# Designing a minibinder for excinuclease ABC subunit C

The target is Microbacterium excinuclease ABC subunit C, a DNA repair protein, possibly represented here by a single domain.

Target sequence: MPFTYILRCADGTFYAGSTRDLGRRIEQHEAGMGSAYTRRRLPVELAWSGEFERIDDAFAWEKRIQGWSHAKREAFILGGIDAVRGWSVRTRHSP

Starting 65-residue binder: SEREERQERFFEASDRLKDAAEFLEETGGSPEAQRAFQRAMQNLEQAMREAGNPGLFEKLLKMMQ

In silico complex, binder last:
């Protein structure tokens, strides 16, 4: 099963990726073998993951998440998709 | 399986493209970074063809915009 995942990095930023083997991929990141981004920002921790039937759906979600602001990613990690539905409208009009 | 390995290679190539994009930003678009990005794009395209999923092609095109 394909997964999309979000790691929280040591500097408070997020990294989104996709894989068919979540456990192995997380271990690679933790060992500094995952990407240039996460290697420079260790330690990392898994903040969110989602399982998909198709790899193109997992990839599409990864790209969607990568376009989000830090605040929107944080809201998504805490409250899932419902927390980010209508996000732009709410954040423009919320104090 | 070979199918699953090809799909994982696609995800790995996507990660390498993200590394190359970061290198472009860090160097202000140096010639070295431009070549690395072009190679990473070529590798991603090849990995997409090997994975054999038409939906990935559409997602890739949207990513490039």
């Amino acid at each position: 099963m394909p997964f999309t995942y979000i790691l929280r990095c040591a500097d408070g930023t997020f990294y989104a990726g996709s894989t068919r083997d979540l456990g192995r991929r997380i271990e690679q990141h933790e060992a500094g073998m995952g990407s240039a981004y996460t290697r420079r920002r260790l330690p990392v921790e898994l903040a969110w993951s989602g399982e998909f039937e198709r790899i193109d759906d997992a990839f599409a979600w990864e790209k969607r998440i990568q376009g989000w602001s830090h605040a929107k990613r944080e809201a998504f990690i805490l409250g899932g998709i419902d927390a980010v539905r209508g996000w732009s409208v709410r954040t423009r009009h919320s104090p | 399986s070979e199918r699953e390995e090809r799909q994982e290679r696609f995800f790995e190539a996507s990660d390498r493209l993200k590394d190359a994009a970061e290198f472009l930003e860090e160097t202000g678009g140096s010639p070295e970074a431009q070549r690395a990005f072009q190679r990473a794009m070529q590798n991603l395209e090849q990995a997409m063809r090997e994975a054999g999923n038409p939906g990935l092609f559409e997602k890739l095109l949207k990513m490039m915009q």

The target's site includes a strand (Y15 to T19), the adjoining R20, and helical residues such as R25, R40, I55, F59, E62 and K63. All structures and binding outcomes here are computed, not measured.

Each trial is compared with the reference, the best design so far. Residues are the binder's unless marked as the target's.

## Trial 1

Problem: In which direction does F10L+F11L+K59R push predicted binding? F10 rests on target F59, F11 on target S18, T19 and I55, and K59 grazes target D56 and A60.

Solution: Sharply downward, with no reliable bound structure. The smaller leucines may leave gaps where the rings lay.

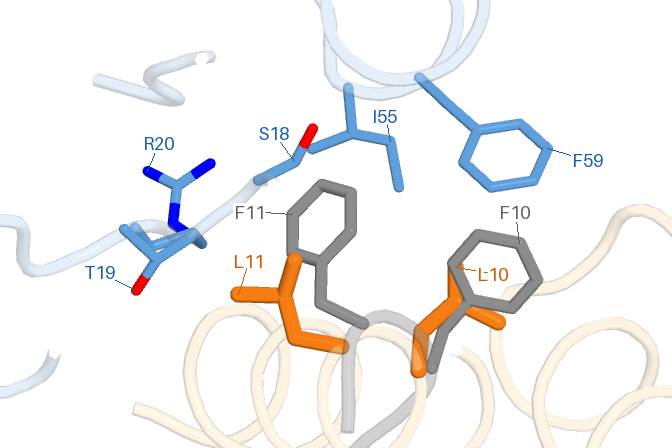
F10L and F11L, overlaid on the reference pose near target T19, I55 and F59, with old side chains gray, new ones orange and target residues blue. In every panel, a dashed line is a polar contact in that particular model; the text counts only contacts that most of the models share.

## Trial 2

Problem: Does S14D+R49K+K59A leave predicted binding intact? S14 brushes target F59, E62 and K63, K59 grazes the target, and R49 has no steady contact.

Solution: Yes, and it improves it, becoming the reference. D14 packs against target F59 and forms a salt bridge with target K63, which plausibly outweighs repulsion from target E62. A59 meets target F59 and A60, while K49 stays uninvolved.

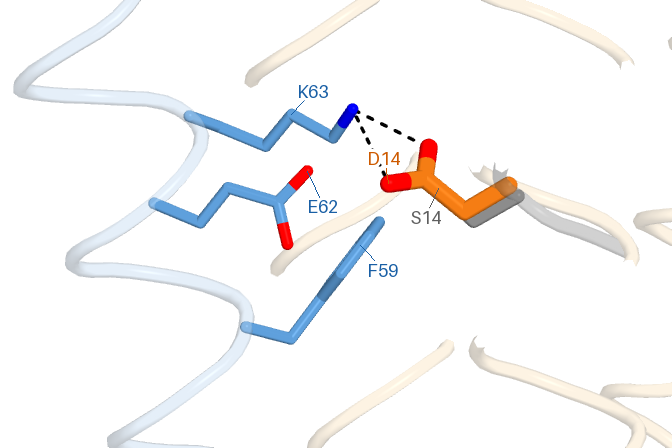
S14D beside target F59, E62 and K63.

## Trial 3

Problem: Does E4K+F11M+E12Q show enhanced predicted affinity? E4 pairs with target R20, F11 covers target S18, T19 and I55, and E12 has no steady partner.

Solution: No, greatly diminished, and the placement is uncertain. Lysine could repel target R20, and methionine lacks the ring's flat surface.

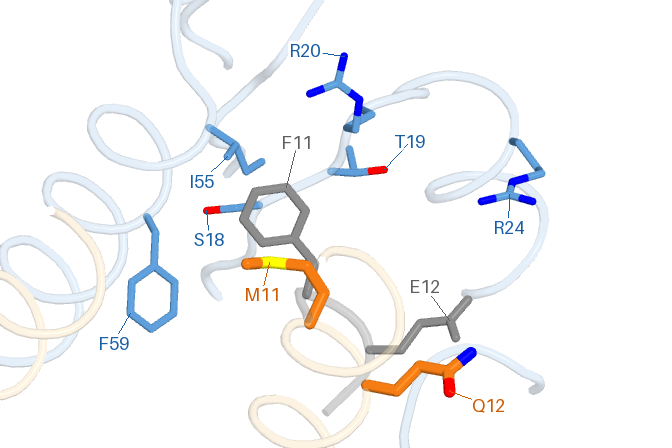
F11M and E12Q near target T19, R20 and I55.

## Trial 4

Problem: Imagine the reference with K18F+D19W+N53Y. K18 hydrogen-bonds to target Y15 and the A16 backbone and pairs with target E62. D19 bonds to the target A36 backbone, and N53 touches target I55. How would predicted affinity compare?

Solution: Far lower, with no dependable pose. Phenylalanine cannot make lysine's polar bonds, and the bulky rings may crowd the site.

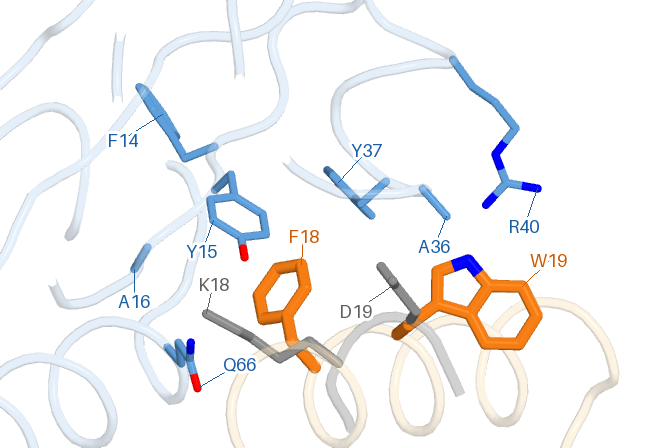
K18F and D19W near target Y15, A16 and A36.

## Trial 5

Problem: In which direction does E4R+E26K push predicted binding? E4 forms a salt bridge with target R20, and E26 with target R40.

Solution: Steeply downward. R4 still lies against target R20, K26 sits near target R40, and E8 stops packing on target T19. Turning attraction into repulsion at both ends of the first helix is the likely cause.

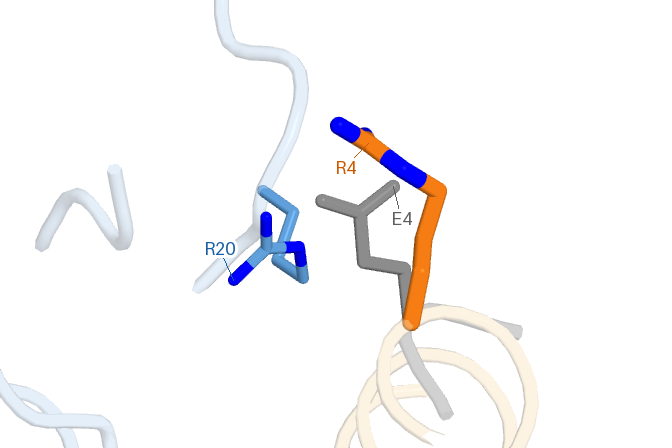
E4R beside target R20.

## Trial 6

Problem: Does E8S+R16K+E22K leave predicted binding intact? E8 engages target T19, R20 and R24, R16 bonds to the target G34 backbone, and E22 pairs with target R40 and R41.

Solution: No, it severely impairs binding, leaving the pose unresolved. Serine probably falls short of E8's partners, and K22 would face positive charges.

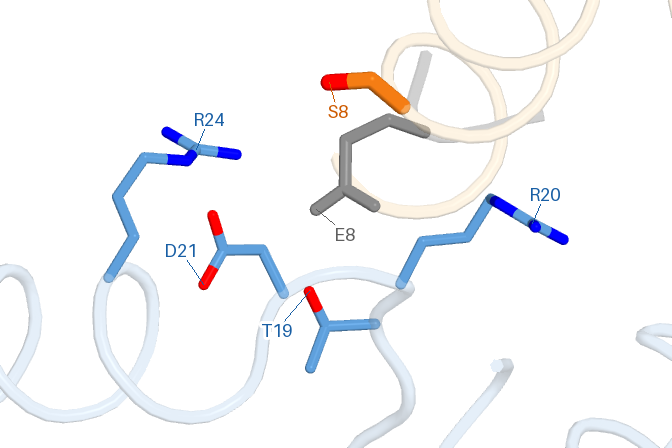
E8S, overlaid on the reference pose near target T19, R20 and R24.

## Trial 7

Problem: Does F10I+L60F show enhanced predicted affinity? F10 packs against target F59, which L60 only skims.

Solution: Yes, enhanced, and this becomes the reference. I10 only grazes target I55, but F60 lies against target F59 and K63. M48 and M63 also reach target F59 as A59 leaves it, and N53 and L56 lose target I55. The new ring and the repacking around it probably more than replace the old ring.

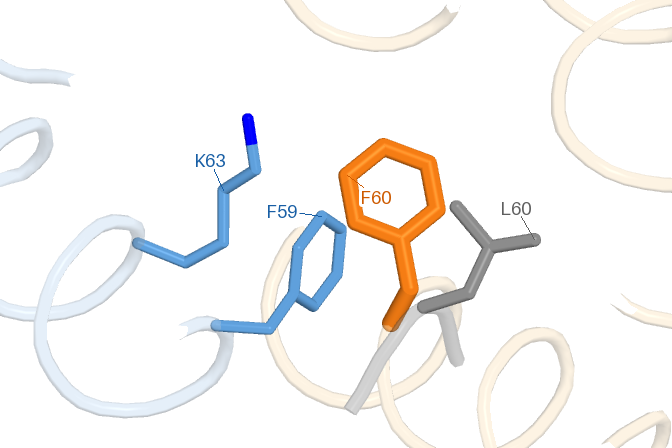
L60F beside target F59 and K63.

## Trial 8

Problem: Suppose the reference carries D14G+A59E+M63A. D14 pairs with target K63, A59 now lacks steady contact, and M63 covers target F59, A60 and K63. How would predicted affinity compare?

Solution: Much lower, with no convincing complex. Glycine removes the salt bridge and may loosen the helix, while A63 offers less packing surface.

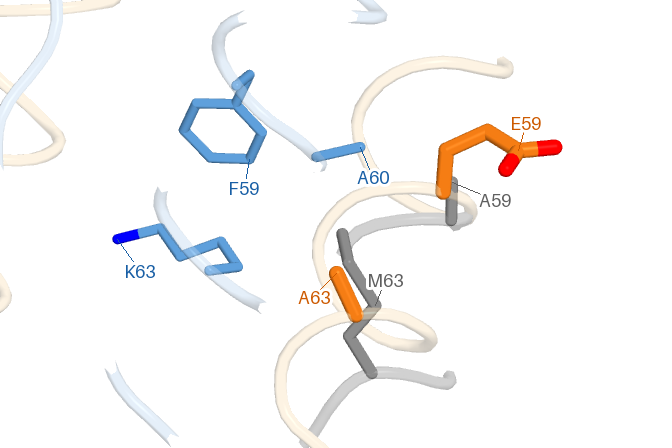
M63A and A59E, overlaid on the reference pose near target F59, A60 and K63.

## Trial 9

Problem: In which direction does I10F+A36E+N53L push predicted binding? I10 grazes target I55, A36 has no steady contact, and N53 hydrogen-bonds to target D56.

Solution: Upward, making this the reference. The restored F10 spans target I55 and F59, L53 packs against target I55 and D56, and E36 stays uninvolved. F11 gains target R20, while E8 loses its hydrogen bonds to target T19 and R20. Fuller hydrophobic coverage likely outweighs the lost polar bonds.

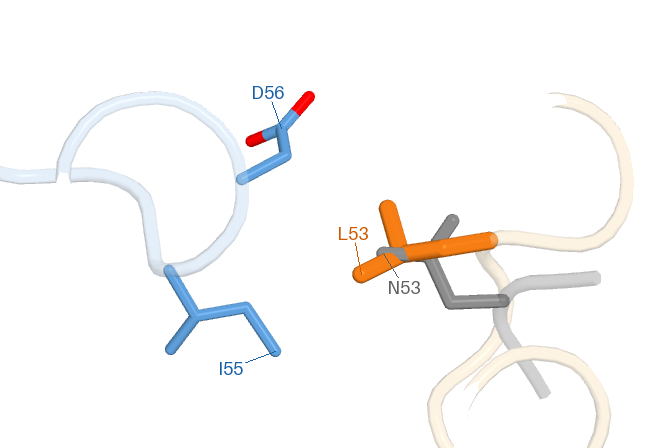
N53L beside target I55 and D56.

## Trial 10

Problem: Does D14E+M48F+L56M leave predicted binding intact? All three original residues touch target F59, and D14 also pairs with target K63.

Solution: No, it badly impairs binding, and no pose is trustworthy. Charges are preserved, so longer or bulkier side chains may be crowding target F59.

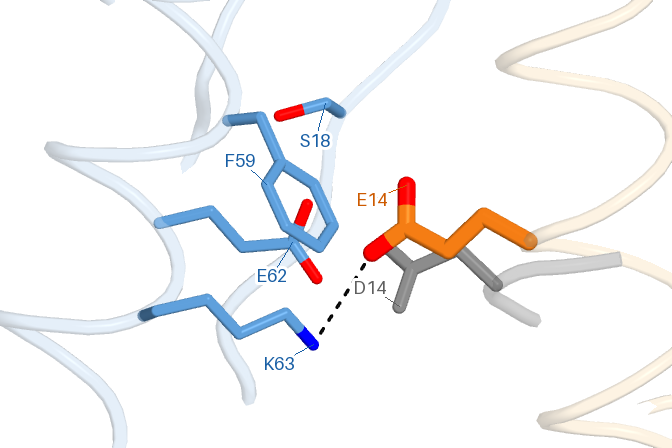
D14E near target F59, E62 and K63.

## Trial 11

Problem: Does F11H+K18A+E26I show enhanced predicted affinity? F11 lies among target P2, S18, T19, R20 and I55, K18 bonds to target Y15, A16 and E62, and E26 pairs with target R40.

Solution: No, greatly diminished, without a settled pose. The substitutions remove salt bridges and make a well-packed ring polar, any of which could matter.

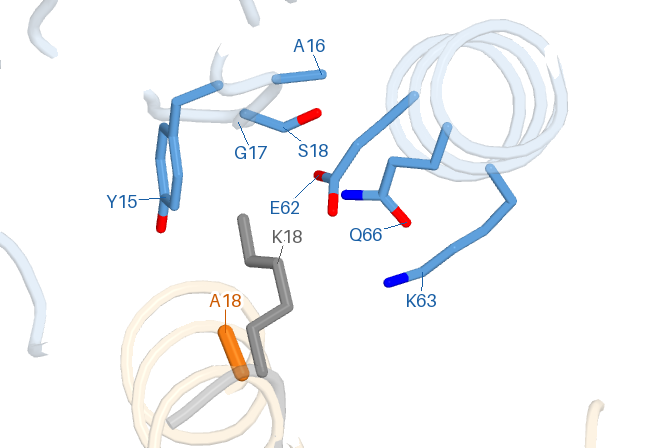
K18A, overlaid on the reference pose near target Y15, A16 and E62.

## Trial 12

Problem: Imagine the reference with E8W+K18H+L44M. E8 now only brushes target R20, K18 holds target Y15, A16 and E62, and L44 grazes target F59. How would predicted affinity compare?

Solution: Far lower, and the binding mode is unclear. Histidine, shorter and mostly neutral, probably cannot replace lysine, though tryptophan's bulk may also contribute.

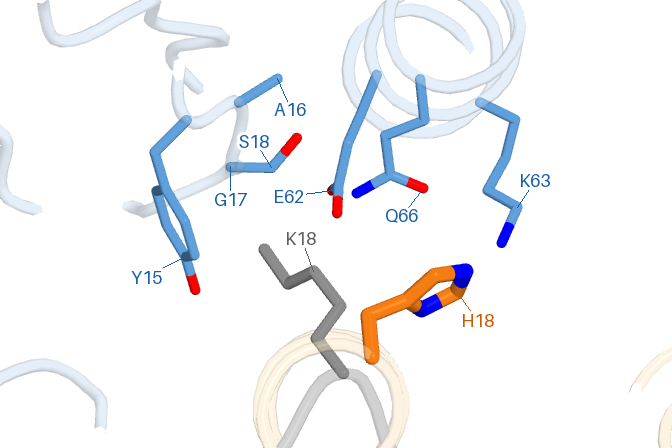
K18H near target Y15, A16 and E62.

## Trial 13

Problem: In which direction does F10Y+D15E+D19E push predicted binding? F10 covers target I55 and F59, D15 pairs with target R25, and D19 bonds to the target A36 backbone.

Solution: Sharply downward, with no reliable placement. Though conservative, these substitutions may bury a hydroxyl or push the acids past their partners.

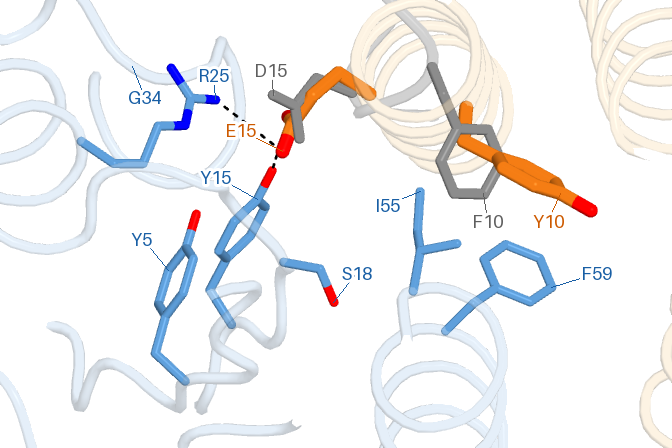
D15E and F10Y near target R25, I55 and F59.

## Trial 14

Problem: Does Q7F+D19P leave predicted binding intact? Q7 hydrogen-bonds to target R20 and touches target I55, while D19 bonds to the target A36 backbone.

Solution: No, it severely impairs binding. The binder docks differently, with F7 against target F52, D57 and W61, and P19 lacking steady contact. Lost hydrogen bonds and a proline within the helix may undermine the original arrangement.

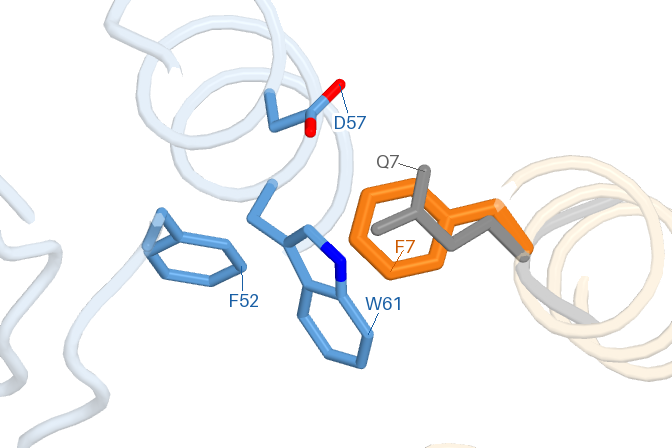
Q7F near target F52, D57 and W61, with the reference binder overlaid on the variant's pose.

## Trial 15

Problem: Does K18E+E22K show enhanced predicted affinity? K18 pairs with target E62 and bonds to target Y15 and A16, while E22 pairs with target R40.

Solution: No, greatly diminished. The pose shifts, leaving E18 grazing target K72 and K22 without a steady partner. Both would face like charges in the old pose, which probably explains the move.

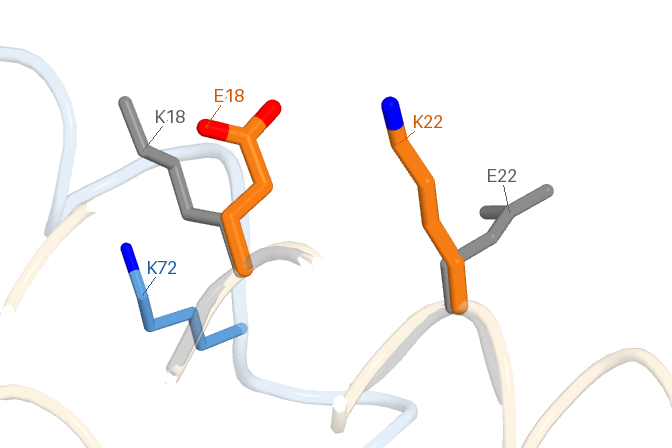
K18E and E22K with target K72, the reference binder overlaid on the variant's pose.

## Trial 16

Problem: Suppose the reference carries F11V+D14K+L53N. F11 packs between the target's strand and its I55, D14 pairs with target K63, and L53 covers target I55 and D56. How would predicted affinity compare?

Solution: Much lower, with no credible pose. Valine may leave a cavity, and K14 could repel target K63. Earlier references accommodate N53, making it a less likely culprit.

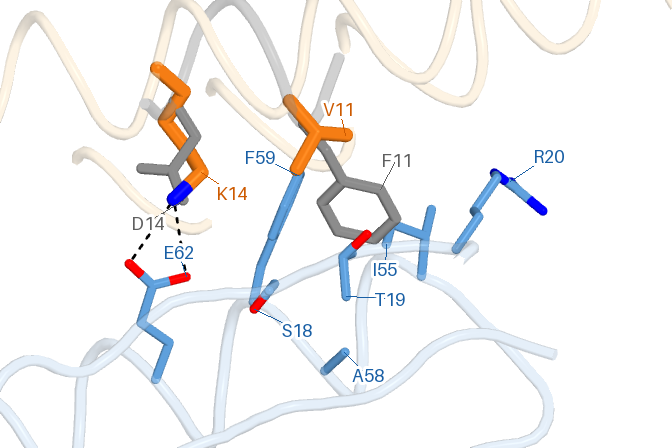
F11V and D14K near target T19, I55, F59 and E62.

## Trial 17

Problem: In which direction does D14G+D15A+D19E push predicted binding? The original aspartates engage target K63, R25 and the A36 backbone, respectively.

Solution: Steeply downward, with the pose undetermined. Losing salt bridges and placing glycine in the helix are plausible causes.

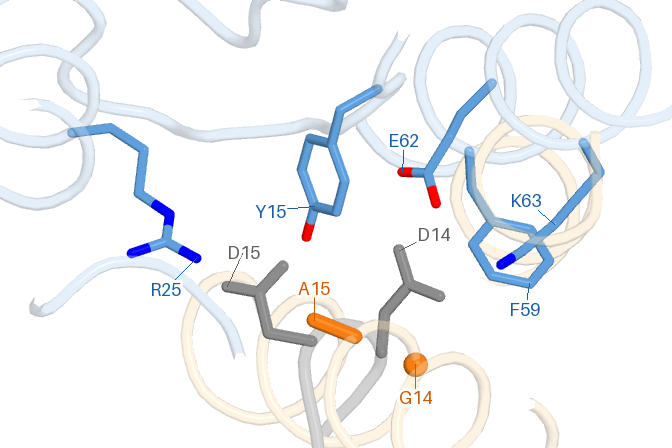
D14G and D15A, overlaid on the reference pose near target R25 and K63.

## What the target wants

The best design comes from trial 9 and carries S14D+A36E+R49K+N53L+K59A+L60F. It has a confidently modelled interface and is predicted to bind far better than the start.

Final sequence: SEREERQERFFEADDRLKDAAEFLEETGGSPEAQREFQRAMQNLEQAMKEAGLPGLFEAFLKMMQ

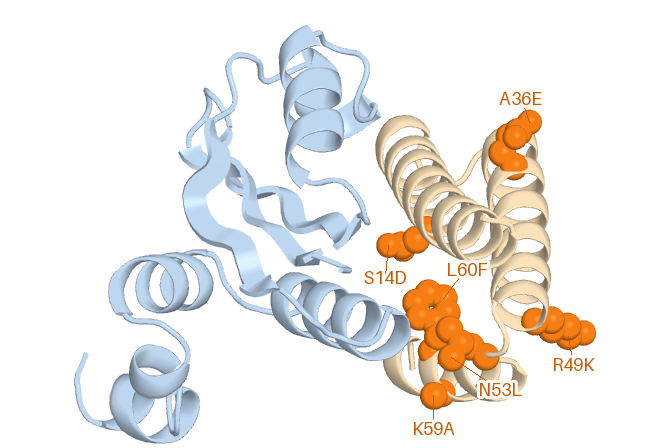
The final complex, with the target pale blue, the binder pale orange and side chains that differ from the start as orange spheres.

Every trial combines substitutions, so each position's role is an inference. The predictions favor a hydrophobic cluster over target I55 and F59, built from F10, F11, M48, L53, L56 and F60. Every variant replacing F11 fares far worse, whereas position 10 tolerates isoleucine alongside F60.

They also favor matched polar partners along the first helix: E4 and Q7 for target R20, D14 for target K63, D15 for target R25, D19 for the target A36 backbone, and E22 and E26 for target R40. Position 18 appears to need lysine, which reaches target Y15, A16 and E62 at once.

The predictions argue against reversing these charges, lengthening the aspartates, crowding target F59, or putting glycine or proline into the first helix.